Nanobody mutations against a TetR/AcrR family regulator

The target is the TetR/AcrR family transcriptional regulator C-terminal ligand-binding domain-containing protein from Actinomycetes.

Target sequence: MNADAAPSPRPRRGRRRDESKDVAALEAALKLLATEGLAGFSMDRVAAAAGISKVTMYTRWPSKTELIGAALNHLQVDHVPAPTGNVRDDLVAHLEAMRVQYEESGGMGIVGNCLADEPSSGELLAIVRRSTLLPRRAHFAQVLHAGIGRGELSPDLDVERATSMLVGQLYADHLAGLEVCPGWAEAVVDGALAGLAPRA

Starting nanobody, numbered sequentially along the chain: QVQLQESGGGLVQAGGSLRLSCAASGSISGITSYGWYRQAPGKQRELVAVIYAEFGLYADSVKGRFTISRDNAKNTVYLQMDSLRPEDTAVYYCNALVSGRNAGNYWGQGTQVTVSS

In silico complex, binder last:
Amino acid sequence: MNADAAPSPRPRRGRRRDESKDVAALEAALKLLATEGLAGFSMDRVAAAAGISKVTMYTRWPSKTELIGAALNHLQVDHVPAPTGNVRDDLVAHLEAMRVQYEESGGMGIVGNCLADEPSSGELLAIVRRSTLLPRRAHFAQVLHAGIGRGELSPDLDVERATSMLVGQLYADHLAGLEVCPGWAEAVVDGALAGLAPRA
Amino acid sequence: QVQLQESGGGLVQAGGSLRLSCAASGSISGITSYGWYRQAPGKQRELVAVIYAEFGLYADSVKGRFTISRDNAKNTVYLQMDSLRPEDTAVYYCNALVSGRNAGNYWGQGTQVTVSS
């Protein structure tokens, strides 16, 4: 019996539609987190914004917490640039990828709403920290560790401070209203590495 | 400061397994991550794995075969090495990153892993 050869239960058509609706829901959830925070977030609002039924959404994500986690995982912060084996070039690539992802996903809005939520609950910050912020820092740390191992960086480099200088510049420049121009990632990386070089 | 002591190295046949341990002592409250590096004779030291907070990351050459983990109650980091190959033969070094007053990198003395064909 080749019922699976029929277009309906499988495969390509149904799977592609299901994946497209899943992506629409996750992107709607991210947008709501960026613009409304946790206070304005509901399963009903995500379903309406994505154009899907509540039944479909609860089938995929049984709770608000699961939907938020899935939406943050959809940012794919673990999908990092391929390593070149040069620490400066790899840091530049990671920082540029971070900048683009923040621009495309409303990342500054999400962080802002995490801070706004923190005095009352801290729940959103805890989820975002675990799902995106700490994994991103881990990837920067991995590049710095590899550079130390290859002898491109001093074994005395303060990797945590370097990581904070690298990722923190995006937030600081945004808050100051400074424009992120071409060459921004290179300048940030060069400044952080020069500023933390050991003295003779 | 922070002192690191590796153990668990040794001789193993290709395809076998070893578990390395690295116990941290001293001023350990500032440790933010642990790493495992290795250095084969005549080669540069290379990063094998790092654990940052709860997240383990791996070099491509060991991905799927090695697992880094930590036990915060024991102040110990582990490297579980499965499906070992002769190319994994090296001295393995534990590293700890420290933030704050005693910021810096701290290194263990290394433990030899030899994988026979």

All structures and binding outcomes here are computed predictions, and none has been measured experimentally.

Phe55 in the binder's CDR2 loop rests against target residues Arg130, Leu134 and Pro135. How would you describe the predicted impact of Phe55 to Asp on binding?

Result: Strongly negative, most likely, so the starting design remains the parent sequence. The variant has no reliably modelled position on the target. A short, charged side chain is probably a poor cover for the nonpolar leucine and proline.

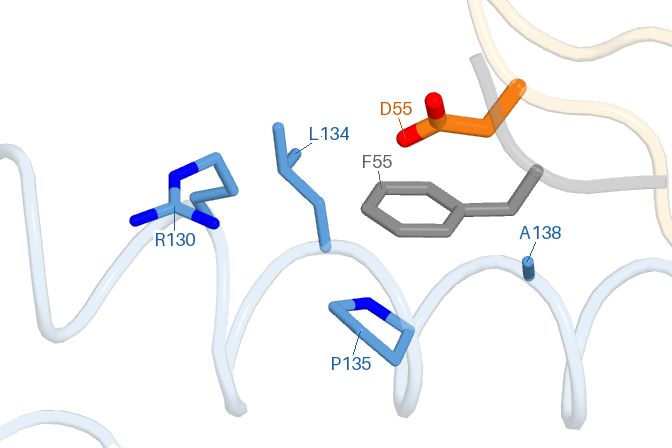
Phe55 to Asp, with the old side chain gray, the new one orange, and target Arg130, Leu134 and Pro135 blue. Throughout, dashed lines are the polar contacts of just the one model drawn; a bond that most other predictions lack is treated as absent in the text.

Tyr52 in CDR2 lies against target Arg137, Ala138, Ala141 and Glu160, hydrogen bonding to both charged residues. True or false: Tyr52 to Phe would boost the binder's predicted affinity.

Result: False; predicted affinity falls sharply, and the mutation is dropped. No dependable complex emerges. Phenylalanine lacks only the hydroxyl, which suggests that this group's hydrogen bonds anchor the loop.

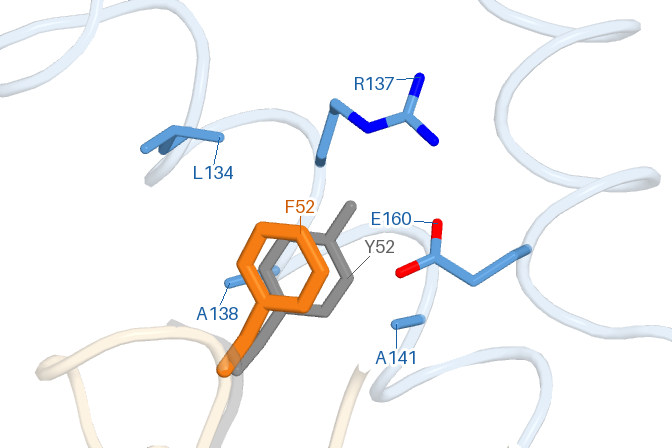
Tyr52 to Phe, overlaid on the parent's pose, beside target Arg137, Ala138, Ala141 and Glu160.

Gly104 in CDR3 makes no lasting contact with the target. True or false: the Gly104 to Arg variant would outperform the parent sequence in modelled binding.

Result: True, it is predicted to outperform it and becomes the parent sequence. Arg104 only brushes target Asp156, but opposite charges can attract without close packing, which may explain the gain.

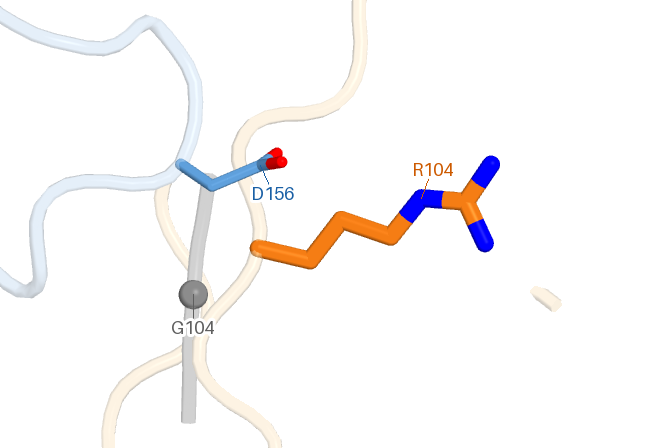
Gly104 to Arg beside target Asp156.

Binder Tyr52 bonds to target Arg137 and Glu160, while Leu97 in CDR3 leans on target Val159. Would Tyr52 to Gly with Leu97 to Ala likely compromise the binder's modelled hold?

Result: Yes, severely in the prediction, and neither is kept. The binder cannot be placed with confidence. Losing the tyrosine is a plausible cause, given the importance of its hydroxyl, but the alanine's share is unknown.

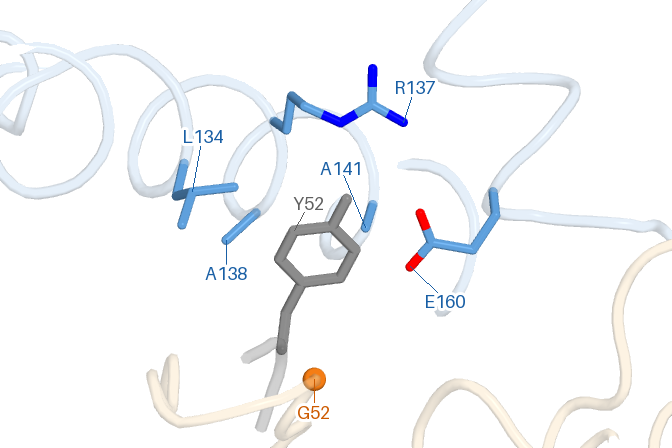
Tyr52 to Gly among target Arg137, Ala138, Ala141 and Glu160.

Ala59 in CDR2 just grazes target Gln142. What impact on binding would you predict for Ala59 to Tyr?

Result: A large negative one is predicted, and the parent sequence stands. Tyrosine makes similarly faint contact with that glutamine, so the contacts do not explain the loss.

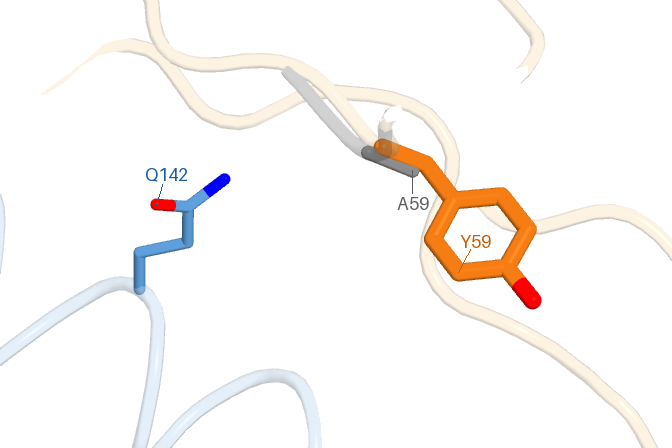
Ala59 to Tyr beside target Gln142.

Ser33 in CDR1 hydrogen bonds to target His145, and binder Leu97 touches target Val159. True or false: Ser33 to Tyr with Leu97 to Met would raise the computed affinity.

Result: False; computed affinity goes down, and both are discarded. Tyr33 meets target Ala141, His145, Val159 and Glu160, hydrogen bonding to the last, while Met97 touches target Asp158. Binder Tyr52 trades its packing against target Arg137 and Ala141 for Leu134. The added bulk may displace this anchor, though neither mutation can be blamed alone.

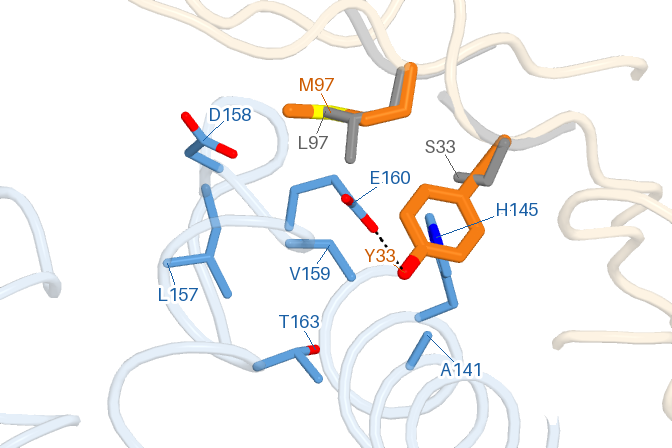
Ser33 to Tyr and Leu97 to Met with target Ala141, His145, Asp158, Val159 and Glu160.

Binder Ser33 thus keeps its bond to target His145. True or false: the Ser33 to Asp variant would be expected to bind better than the parent sequence.

Result: False, the two are predicted to roughly tie, and serine stays. Asp33 preserves the hydrogen bond but brings a negative charge near target Glu160, perhaps cancelling any benefit.

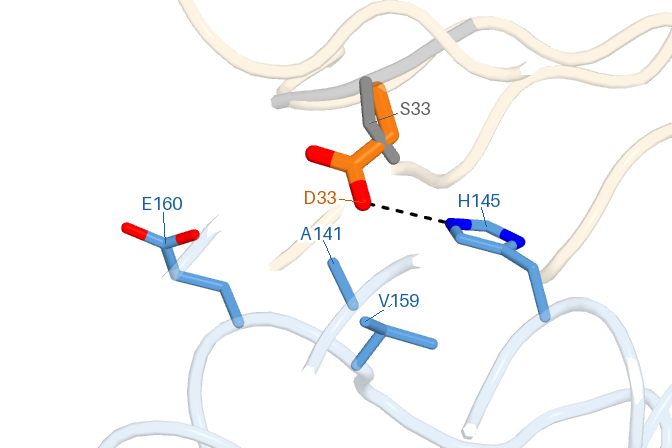
Ser33 to Asp near target His145 and Glu160.

Ala53 in CDR2 scarcely reaches target Leu134. Would Ala53 to Tyr be expected to compromise the binder's hold?

Result: Unlikely; the predicted hold tightens, and Tyr53 joins Arg104 in the parent sequence. The ring settles against target Leu134, probably burying more nonpolar surface. Elsewhere, binder Leu97 gains contact with target Glu160 and binder Trp107 with target Pro155, while binder Ser99 and Gly100 lose hydrogen bonds to target Asp158.

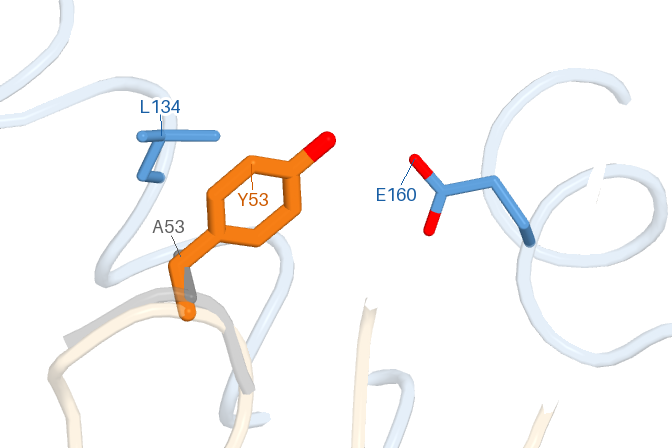
Ala53 to Tyr with target Leu134 and Glu160.

Binder Arg104 lightly touches target Asp156. How would you describe the computed effect of Arg104 to Gly on binding?

Result: Negative, most likely, so arginine is retained. Glycine has no persistent target contact, and binder Ala103 loses its packing against target Asp158. This again suggests that positive charge suits this acidic target loop, though glycine may also loosen CDR3.

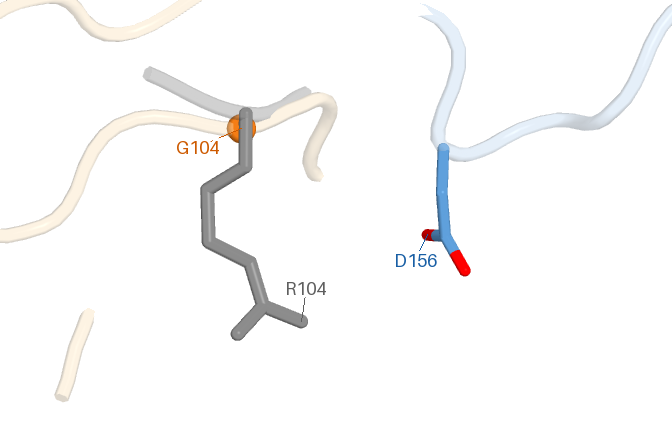
Arg104 to Gly beside target Asp156.

Binder Tyr53 sits against target Leu134. True or false: Tyr53 to Gly would boost the modelled affinity.

Result: False; modelled affinity drops steeply, and tyrosine stays. No convincing bound arrangement appears. Since alanine supported a complex here, lost ring packing is probably only part of the cause, and glycine may make CDR2 too flexible.

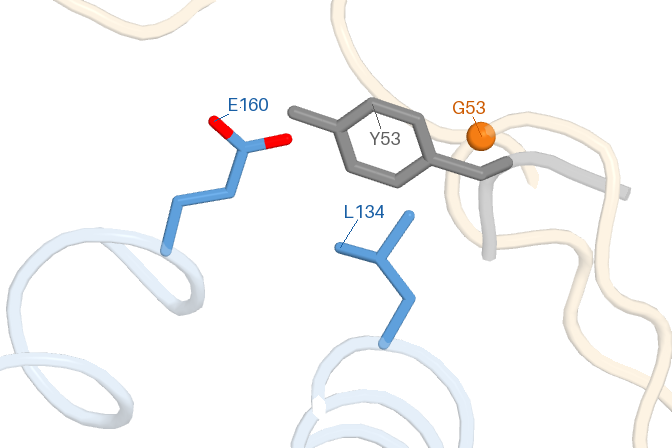
Tyr53 to Gly with target Leu134 and Glu160.

Asn105 in CDR3 hydrogen bonds to the backbone of target Pro155 and Leu157. True or false: the Asn105 to Phe variant would surpass the parent sequence in predicted binding.

Result: False, it is predicted to underperform and is set aside. Phe105 contacts target His145, Ile148 and Pro155, with a backbone-to-backbone bond to the proline. However, binder Trp107 loses target Ile148 and Pro155, and binder Leu97 loses target Glu160. The ring seems to sacrifice asparagine's polar bonds for surface that the tryptophan already covered.

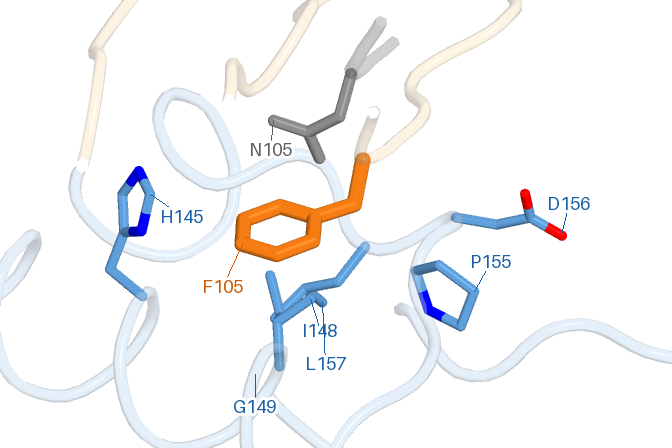
Asn105 to Phe among target His145, Ile148, Pro155 and Leu157.

Binder Phe55 covers target Arg130, Leu134 and Pro135. Would Phe55 to Tyr likely weaken the computed hold on the target?

Result: Unlikely; the computed hold stays about the same, and the parent sequence is unchanged. Tyr55 rests against target Asp78, Pro135 and Ala138 and hydrogen bonds to the aspartate. Either aromatic ring appears to serve, with new contacts offsetting those lost.

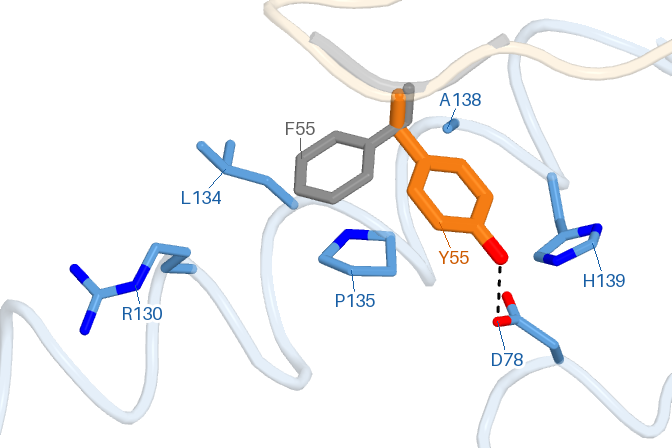
Phe55 to Tyr with target Asp78, Arg130, Leu134, Pro135 and Ala138.

Tyr58 in CDR2 hydrogen bonds through its backbone to target Gln142. How would you describe the expected impact of Tyr58 to Asn on binding?

Result: Negligible, most likely, and it is not carried forward. Asn58 makes the same backbone bond, which is probably why the swap matters little. Some contacts shift elsewhere, with gains at target Pro83 and Asp158 and losses at Glu160 and Pro155.

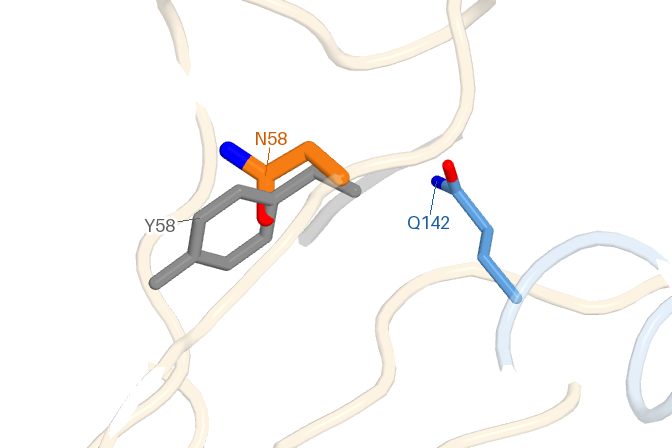
Tyr58 to Asn beside target Gln142.

Binder Tyr52 bridges target Arg137 and Glu160 while lying over Ala138 and Ala141. True or false: Tyr52 to Met would increase predicted affinity.

Result: False; predicted affinity goes down, so tyrosine remains. Met52 touches only target Ala141. Binder Tyr53 picks up contacts with target Arg137 and Ala138, including a hydrogen bond to the arginine, but apparently cannot replace the lost bridge.

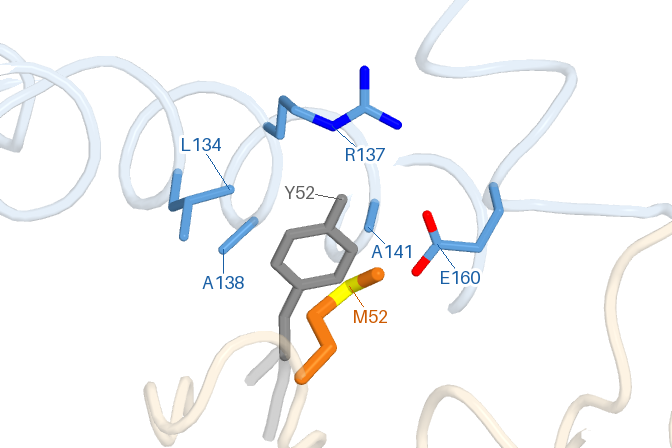
Tyr52 to Met among target Arg137, Ala138, Ala141 and Glu160.

Leu57 in CDR2 nestles among target Ala138, His139 and Gln142, and Asn95 in CDR3 skims target His145. True or false: a variant with Leu57 to Tyr and Asn95 to Ser would outperform the parent sequence in computed binding.

Result: False, it is expected to underperform, and neither mutation is adopted. Tyr57 retains only target Gln142, and Ser95 makes no stable contact. Binder Tyr58 loses its backbone bond to that glutamine, and binder Ala103 parts from target Asp158. The ring may fit the helix less well than leucine, but the two mutations' effects cannot be separated.

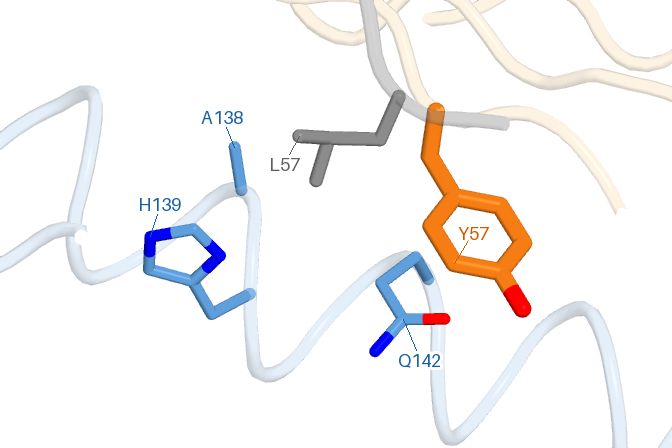
Leu57 to Tyr with target Ala138, His139 and Gln142.

Binder Ser33 now only brushes target His145, while binder Leu97 presses against target Val159 and Glu160. Would Ser33 to Asp with Leu97 to Gly likely compromise the predicted hold?

Result: Unlikely; the hold is predicted to tighten, and both are kept. Asp33 hydrogen bonds to target His145, while Gly97 has no lasting contact. Binder Trp107 takes over from Asn105 in bonding to the backbone of target Pro155. Asp33 alone was neutral in an earlier parent, so removing leucine may let its neighbors settle more favorably, but the credit belongs to the pair.

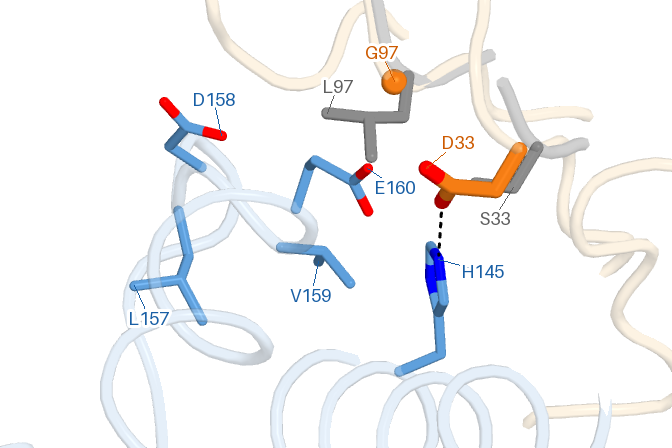
Ser33 to Asp and Leu97 to Gly with target His145, Val159 and Glu160.

The best design overall combines Ser33 to Asp, Ala53 to Tyr, Leu97 to Gly and Gly104 to Arg. Its interface is confidently modelled, and it is predicted to bind far better than the starting nanobody.

Final sequence: QVQLQESGGGLVQAGGSLRLSCAASGSISGITDYGWYRQAPGKQRELVAVIYYEFGLYADSVKGRFTISRDNAKNTVYLQMDSLRPEDTAVYYCNAGVSGRNARNYWGQGTQVTVSS

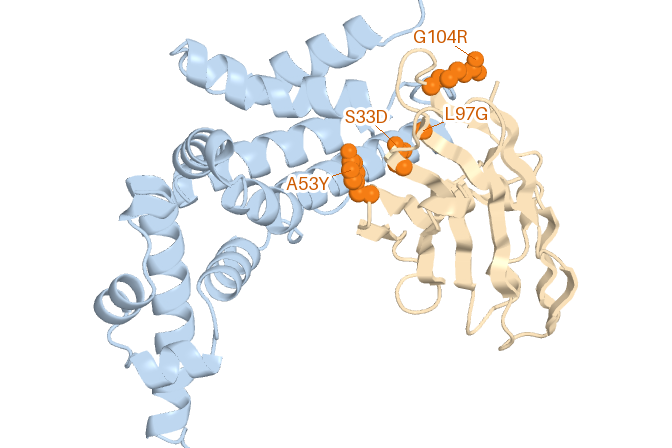
The whole final complex, with the target pale blue, the binder pale orange, and side chains that differ from the start as orange spheres.

On the target's helical face, the predictions favor an aromatic CDR2. Binder position 52 wants tyrosine, whose hydroxyl links target Arg137 and Glu160. Tyrosine at 53 and either phenylalanine or tyrosine at 55 suit the patch around target Leu134 and Pro135, with binder Leu57 further along the helix. Binder Tyr37, Gln44, Leu47 and Val50 cover the target stretch from Gln142 to Arg150, although they were never varied.

Near the target's acidic loop, the predictions favor binder Arg104, which forms a salt bridge with target Asp156 in the final model, along with polar Asn105 for backbone bonds and room for Trp107 to pack. Binder Asp33 is favored in combination with Gly97. The changes to avoid are replacing Tyr52, putting aspartate at 55 or glycine at 53 or 104, and adding large rings at 59 or 105. Tyrosine at 33 or 57 is also suspect, though each was seen only alongside another mutation.